# A nanobody against the ribonuclease P protein

A surface that mixes charged groups with exposed hydrocarbon poses a double problem: a binder must cover the nonpolar atoms while compensating the polar ones for the water they lose. Such a site, built from helix, strand and loop residues, was presented by the ribonuclease P protein component from Verrucomicrobiota. All structures and binding effects described here were computed, and are plausible estimates rather than measurements.

Target: MQKRLRFSKSRRLTLDLEFQRVRTEGSSVRGETLTLGVLKNAEPNAAARAGFITSRRVGSAVVRNRTRRRLREIFRKHQHKISGGVWIVTIATVGAARVTFPALEDEWLRLAERASILAL

Starting nanobody: QVQLQESGGGLEQPGGSLRLSCATSGVISSFNYWGWYRQAPGKQRELVATFNARGIALYADFVEGRFTISRDNAKNTVYLQMNGLRPEDTAVYYCHAAQQEDDYWDFVDYWGQGTQVTVSS

The two are predicted to dock like this:
Amino acid sequence: MQKRLRFSKSRRLTLDLEFQRVRTEGSSVRGETLTLGVLKNAEPNAAARAGFITSRRVGSAVVRNRTRRRLREIFRKHQHKISGGVWIVTIATVGAARVTFPALEDEWLRLAERASILAL
Amino acid sequence: QVQLQESGGGLEQPGGSLRLSCATSGVISSFNYWGWYRQAPGKQRELVATFNARGIALYADFVEGRFTISRDNAKNTVYLQMNGLRPEDTAVYYCHAAQQEDDYWDFVDYWGQGTQVTVSS
């Protein structure tokens, strides 16, 4: 009975509305291959939630799916470091599929730090 | 140049109703989002309801089925029917449209001037 609860459904942003709220009510930080959209205090007293977007410019559907899976894994590894109540959207753009996983992870962490969402 | 003009705000009693209208000079088919936000004094502007590019209506959780968004494409108008009004619904209501520009995340946002809704306590 292996569960997929390490990044549970309750921790995912899956609704069009949730993405729009992050975009219009929050702020963003832009990196070389990733952009983070952040809405602080979106759900006070709740754990952080995340969504993932891959631009068509990232590549084929197979490449985009792989990239999204890598981004989910990065979030899963580091979600305990993120301040509560935050909604985060990670957007992969051109080049995200061509970097190594550690390089992608380092970029994500630098953006999260610049967005001031790491609780330590 | 997209322009948005709201009307229909006013004073109501708790439990009452108002119908907001927003006319646009923009090309509706180019909107990725078209709908309503609100801002109470001292608070952040928040999404109320919007249509997405597929014409699907999306509602914030606090709406709780009390508001209905609709549109009349022939009149270039989007509406917000507000029923069961509460004092916490008191805010300036803004019409909003968004058009995707370059990137999936890059949108141009257009805002109306706002219409005041006041619900007495």
């Amino acid at each position: 009975m292996q569960k997929r609860l390490r990044f549970s459904k309750s921790r995912r942003l899956t609704l069009d509305l949730e993405f729009q709220r992050v975009r219009t009510e929050g702020s963003s930080v832009r990196g070389e291959t990733l952009t983070l959209g952040v809405l602080k205090n979106a759900e006070p007293n709740a754990a952080a939630r995340a969504g993932f977007i891959t631009s068509r410019r990232v590549g084929s559907a197979v490449v985009r799916n792989r990239t999204r899976r890598r981004l989910r894994e990065i979030f899963r590894k580091h979600q305990h470091k993120i301040s509560g109540g935050v909604w985060i959207v990670t957007i992969a753009t051109v080049g995200a599929a061509r970097v190594t996983f550690p390089a992608l992870e380092d970029e994500w962490l630098r953006l999260a730090e610049r967005a001031s969402i790491l609780a330590l | 140049q997209v322009q948005l003009q709201e009307s229909g705000g006013g004073l109501e009693q708790p439990g009452g109703s108002l119908r907001l209208s927003c006319a646009t000079s923009g090309v509706i088919s180019s909107f990725n989002y078209w709908g309503w936000y609100r801002q109470a004094p001292g608070k952040q502007r928040e999404l109320v309801a919007t249509f997405n590019a597929r014409g699907i209506a999306l509602y914030a959780d606090f709406v709780e089925g009390r508001f209905t968004i609709s549109r009349d494409n022939a009149k270039n108008t989007v509406y917000l029917q507000m029923n069961g009004l509460r004092p916490e619904d008191t805010a300036v209501y803004y019409c909003h449209a968004a058009q995707q520009e370059d990137d999936y995340w890059d949108f141009v946002d257009y805002w109306g001037q706002g219409t005041q809704v006041t619900v007495s306590s």

Residues are numbered sequentially along each chain, not by an antibody scheme. In the starting model, the nanobody's CDR1, CDR2 and framework met the target helix spanning D16 to E25, while CDR3 reached both the helix and the neighboring strands. Each mutant was made from the best nanobody so far, called the parent.

## Y59→W, Y104→F and F107→E

Y59 in CDR2 grazed target L17, while Y104 and F107 in CDR3 rested on target I53 and R23, respectively. For the triple mutant, predicted association was strongly disfavored relative to the parent. No reliable pose emerged. Losing the ring against R23 may have contributed, but the mutations could not be separated.

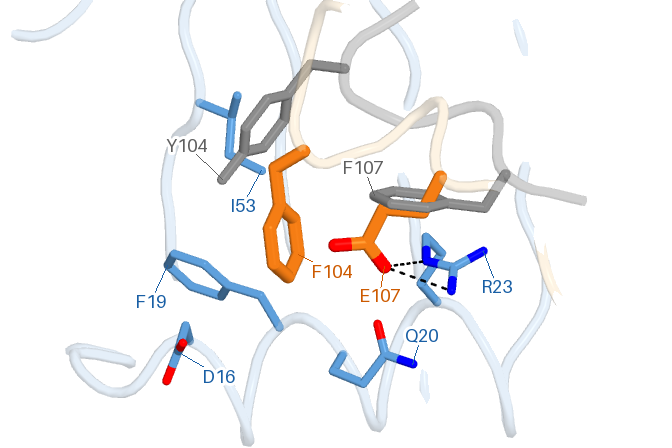
Y104→F and F107→E near target D16, F19, Q20, R23 and I53, with old side chains gray, new ones orange and target residues blue. Each close-up shows one of several predicted models, with close polar atoms joined by dashes; the text counts only contacts that most of the models share.

## N52→L, F107→Y and D109→N

N52 in CDR2 hydrogen-bonded to target D16. In CDR3, F107 lay against target R23 and D109 formed a salt bridge with it. Together the mutations appeared detrimental to predicted binding. The mutant could not be placed confidently, perhaps because leucine lacked the hydrogen-bonding amide and asparagine lacked the charge.

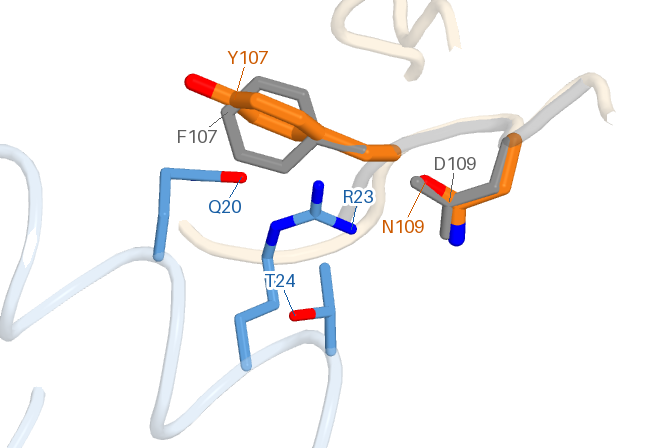
F107→Y and D109→N near target Q20, R23 and T24, with the mutant laid onto the parent's pose.

## A57→I

A57 in CDR2 had no persistent target contact. The model suggested that isoleucine might render the nanobody more potent at binding, and this mutant became the parent. I57 only brushed target L17, but the pose shifted: binder Y33, T50 and N52 closed onto L17 as binder L47 left it. The benefit was therefore probably indirect.

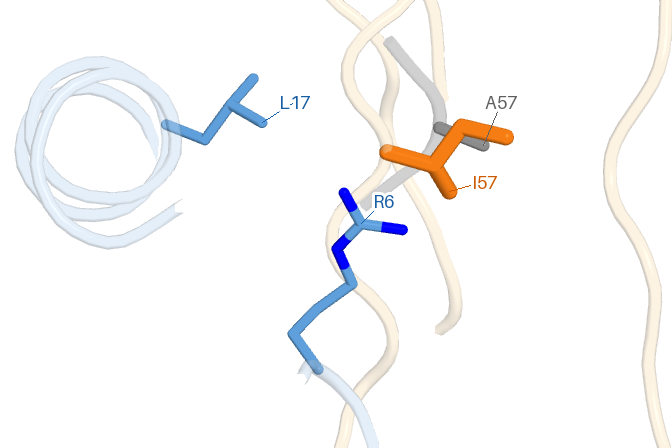
A57→I near target R6 and L17, with the old binder laid onto the new pose.

## N52→S

N52 now touched target L17 as well as hydrogen-bonding to target D16. The computed effect of serine on binding was strongly negative. No dependable pose remained. Serine can form hydrogen bonds, but was probably too short to preserve both contacts.

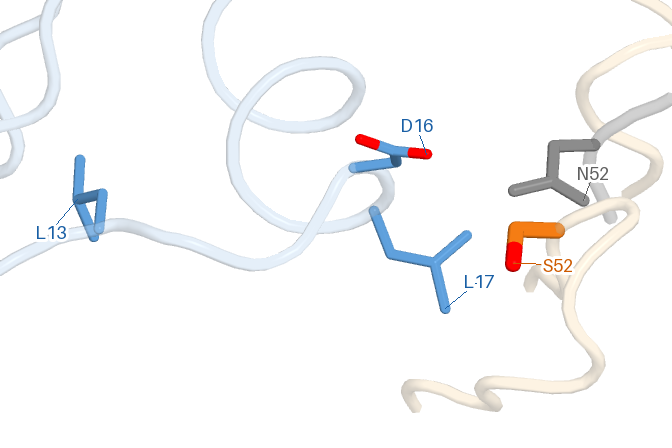
N52→S near target L13, D16 and L17.

## R54→K

R54 in CDR2 formed a salt bridge with target D16. Should the binder carry lysine there, its affinity was predicted to hold steady, and the parent was kept. K54 made no lasting contact, and the bridge from binder D103 to target R56 also disappeared, suggesting that neither ion pair contributed much.

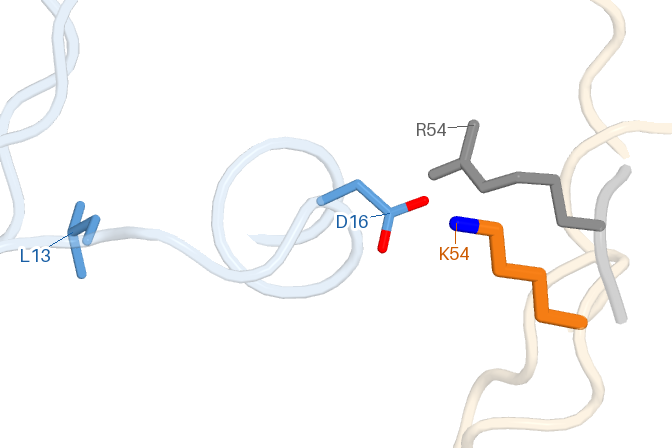
R54→K near target L13 and D16.

## Y59→T

In this parent, Y59 had no stable contact with the target. With threonine in its place, affinity was expected to stay put, and the mutation was not retained. T59 was equally unengaged, and binder D103 lost its polar links to target R56 without evident cost.

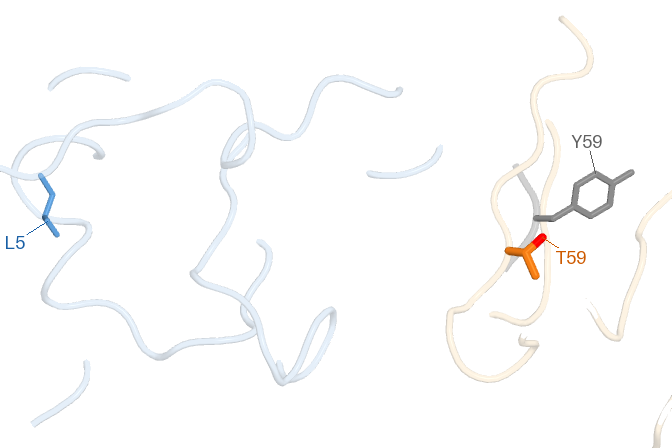
Y59→T near target L5.

## R54→K, D103→E and F107→Y

R54 paired with target D16, D103 in CDR3 bonded to target S55 and R56, and F107 covered target Q20 and R23. For this mutant, modelled association was disfavored relative to the parent. K54 disengaged, E103 paired with target R57 instead, and Y107 added a hydrogen bond to Q20. Since R54→K alone had been neutral, the cost presumably lay in the CDR3 changes or the combination.

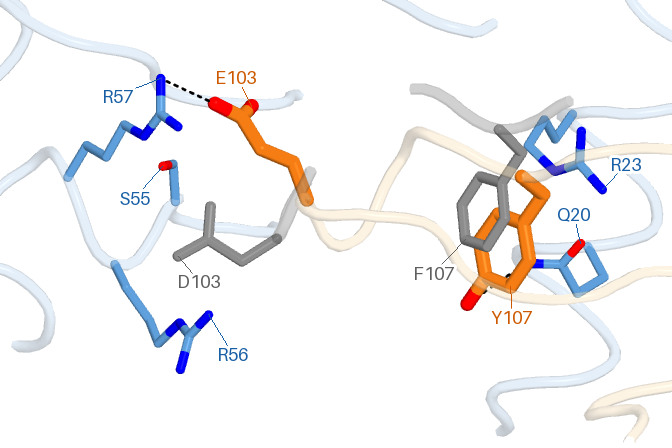
D103→E and F107→Y near target Q20, R23, S55, R56 and R57.

## T50→I, W105→Y and F107→E

T50 in CDR2 touched target L17, and F107 lay on target Q20 and R23. W105 in CDR3 nestled among target F19, V22, R23, G37, I53, V89 and I91. The mutations appeared severely detrimental to computed binding. No credible pose was found. Tyrosine may have underfilled the largely nonpolar pocket, although F107→E had also featured in an earlier large loss.

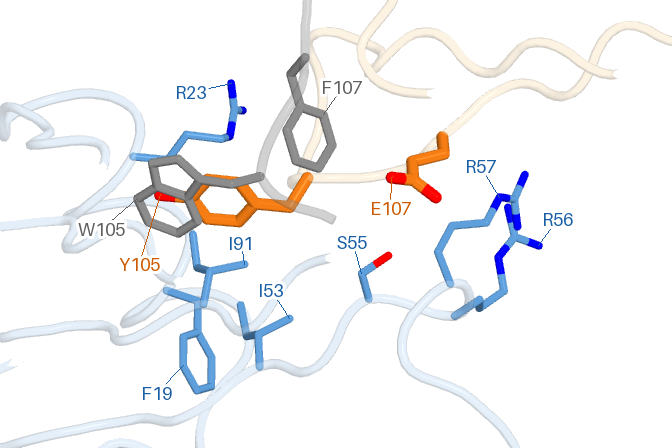
W105→Y and F107→E near target F19, R23, I53 and I91.

## A53→S and I57→T

In CDR2, A53 made no steady contact and I57 skimmed target L17. The mutations were predicted to leave the binder about equally potent, so the parent stood. T57 still skimmed L17, while binder L58 gained target E18 and binder D103 lost its bonds to target R56. Threonine's branched shape may have substituted adequately for isoleucine's.

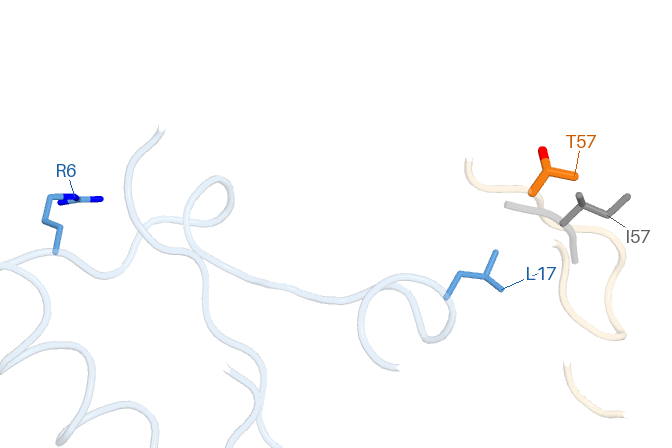
I57→T near target R6 and L17.

## I56→V and H96→Y

I56 in CDR2 leaned on target L17, and H96 in CDR3 lightly touched target R23 and T24. The effect on predicted binding was strongly negative. Yet V56 kept its contact, and Y96 hydrogen-bonded to target Q20 and R23 and pressed against T24. The salt bridges of binder R54 and D103 vanished, but that had been tolerated before, so the contacts did not explain the loss.

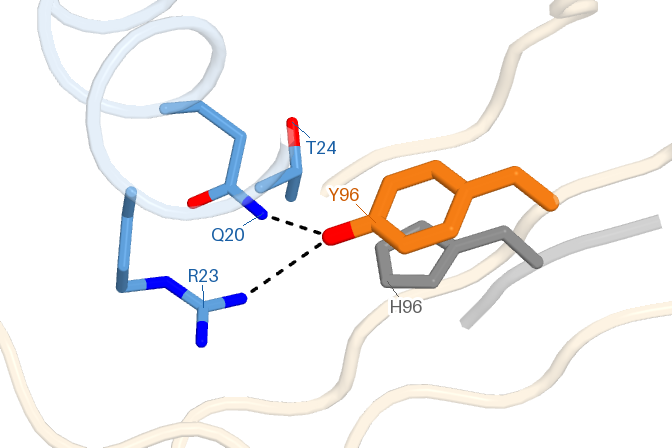
H96→Y near target Q20, R23 and T24.

## Y33→L, T50→L and L58→I

All three original residues touched target L17. Y33, in CDR1, also lay against target D16 and Q20 and hydrogen-bonded to D16. Should the binder carry these mutations, its affinity was predicted to fall sharply. L50 and I58 stayed on L17, but L33 kept only Q20, and CDR3 contacts rearranged, with binder W105 losing target F19. Removal of the aromatic ring was a plausible but unproven cause.

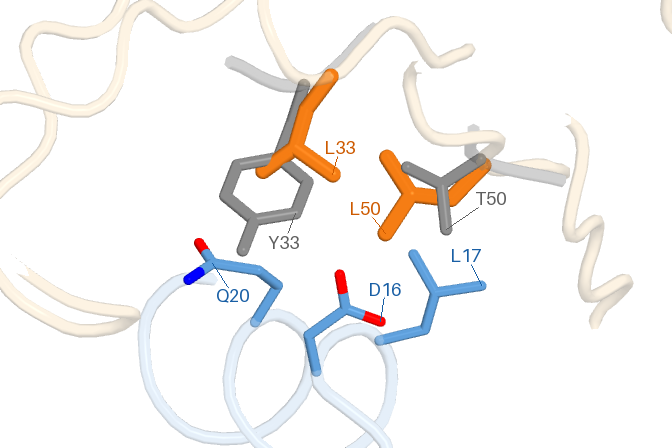
Y33→L and T50→L near target D16, L17 and Q20.

## L58→M and Y59→F

L58 in CDR2 rested on target L17, while Y59 had no regular partner. With both replaced, affinity was expected to remain about the same, and the parent was retained. M58 additionally reached target E18 and R21, F59 stayed unengaged, and binder R54 and D103 lost their salt bridges. Wider contact here brought no evident net gain.

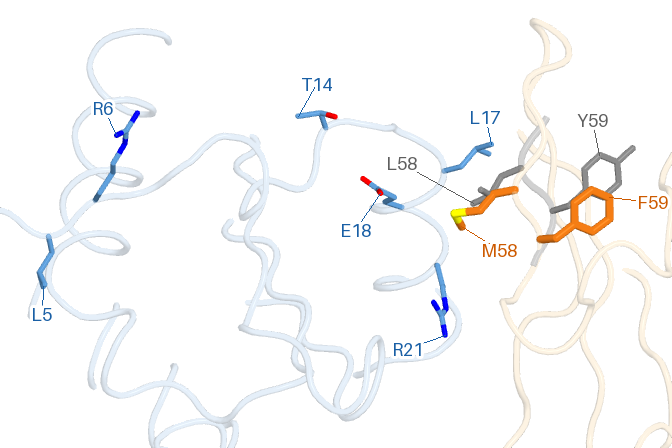
L58→M and Y59→F near target L17, E18 and R21.

## D109→Y

D109 formed a salt bridge with target R23. For the binder carrying tyrosine, predicted association was heavily disfavored, and no trustworthy pose emerged. Together with the earlier mutant containing D109→N, this suggested a need for negative charge, though tyrosine's bulk may also have mattered.

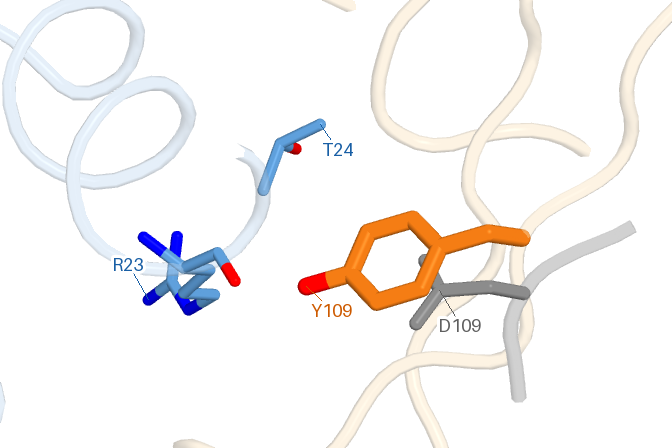
D109→Y near target R23 and T24.

## Y33→F and Y104→P

Y33 covered target D16, L17 and Q20 and hydrogen-bonded to D16, while Y104 touched target S55. The pair appeared beneficial to predicted binding and was carried forward. F33 kept the packing without the hydrogen bond, and P104 touched target I53 as well as S55. Among other shifts, binder I56 and L58 gained target L15 and E18, binder D103 paired with target R57, and binder R54 lost its bridge. Proline may have stiffened CDR3 favorably, but neither mutation was tested alone.

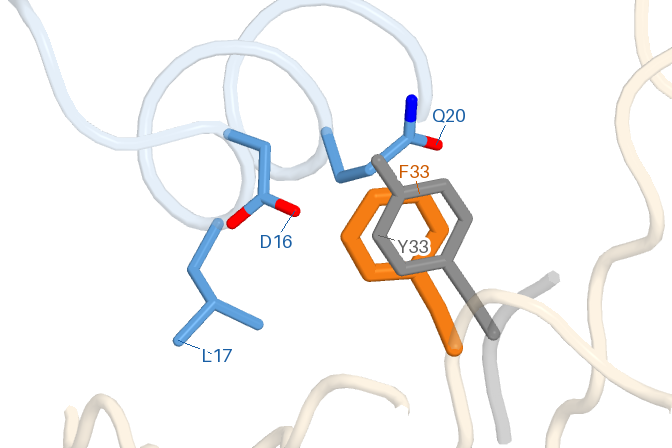
Y33→F near target D16, L17 and Q20.

## D103→E

In the new parent, D103 paired with target R57. The model suggested that glutamate might leave the binder equally potent, and it was not adopted. E103 kept the bridge, packed against R57 and hydrogen-bonded to target S55, while binder L58 left target E18. The cost of ordering a longer side chain may have offset the added contacts.

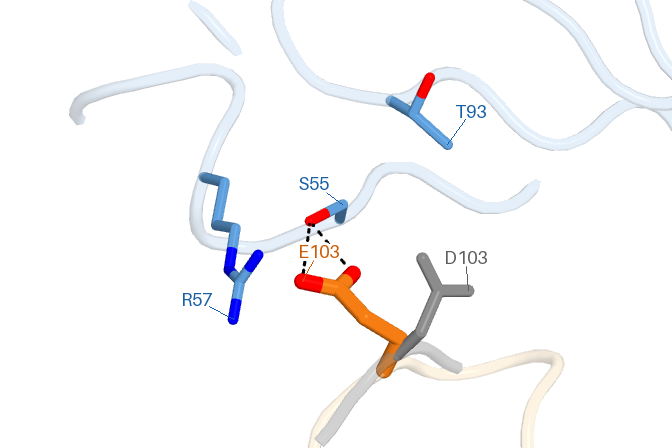
D103→E near target S55, R57 and T93.

## E101→R, D103→E and F107→Y

E101 in CDR3 had no persistent contact, D103 paired with target R57, and F107 lay on target Q20 and R23. The computed effect on binding was positive, and all three mutations were kept. R101 remained unengaged, E103 again met target S55 and R57, and Y107 hydrogen-bonded to Q20, while binder I56 lost target L15. The bond to Q20 may have helped. However, D103→E and F107→Y had lost ground alongside R54→K in an earlier parent, so the gain probably depended on R101 or the altered background.

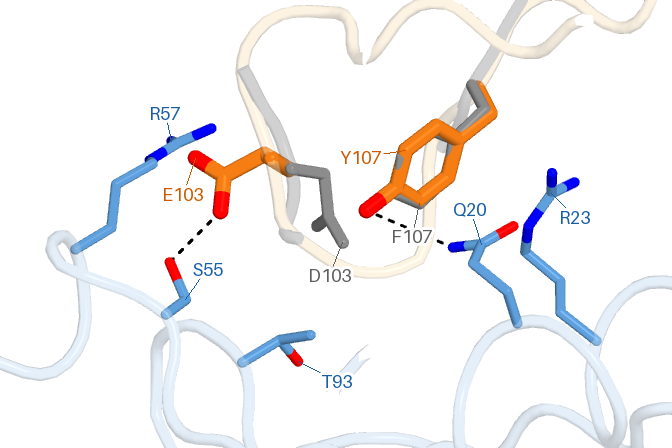
D103→E and F107→Y near target Q20, R23, S55 and R57.

## The resulting nanobody

The best design combined Y33→F, A57→I, E101→R, D103→E, Y104→P and F107→Y. Its interface was modelled confidently, and it was predicted to bind far better than the starting nanobody.

Final nanobody: QVQLQESGGGLEQPGGSLRLSCATSGVISSFNFWGWYRQAPGKQRELVATFNARGIILYADFVEGRFTISRDNAKNTVYLQMNGLRPEDTAVYYCHAAQQRDEPWDYVDYWGQGTQVTVSS

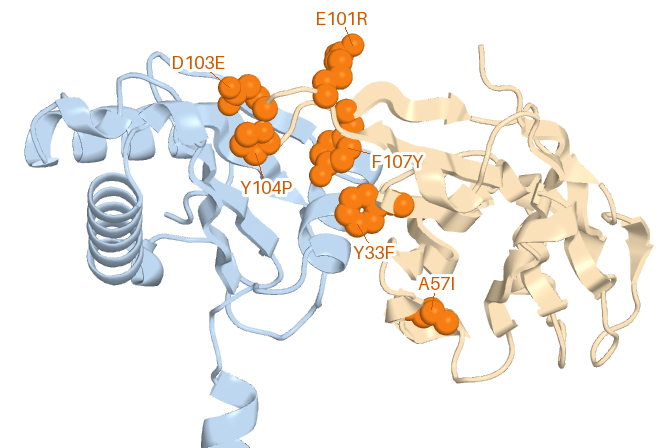
The final complex, with the target pale blue, the binder pale orange and side chains that differ from the start as orange spheres.

The predictions favored a binder that surrounded target L17 with F33, T50, N52, I56 and L58, apparently helped by a branched residue at position 57. They favored an aromatic ring at binder position 33, with no need for a hydroxyl, and an asparagine at 52 to reach target D16. Framework Y37 and L47, never varied, held target R21, T24 and E25.

In CDR3, the preferred arrangement placed W105 between the target's helix and strands, an aromatic residue at 107 over target Q20 and R23, and a carboxylate at 109 against R23. P104 and an acidic residue at 103 covered target I53, S55 and R57. The predictions argued most directly against serine at binder position 52 and tyrosine at 109. Combined mutations also cast suspicion on leucine at 33, tyrosine at 96 or 105, and glutamate at 107.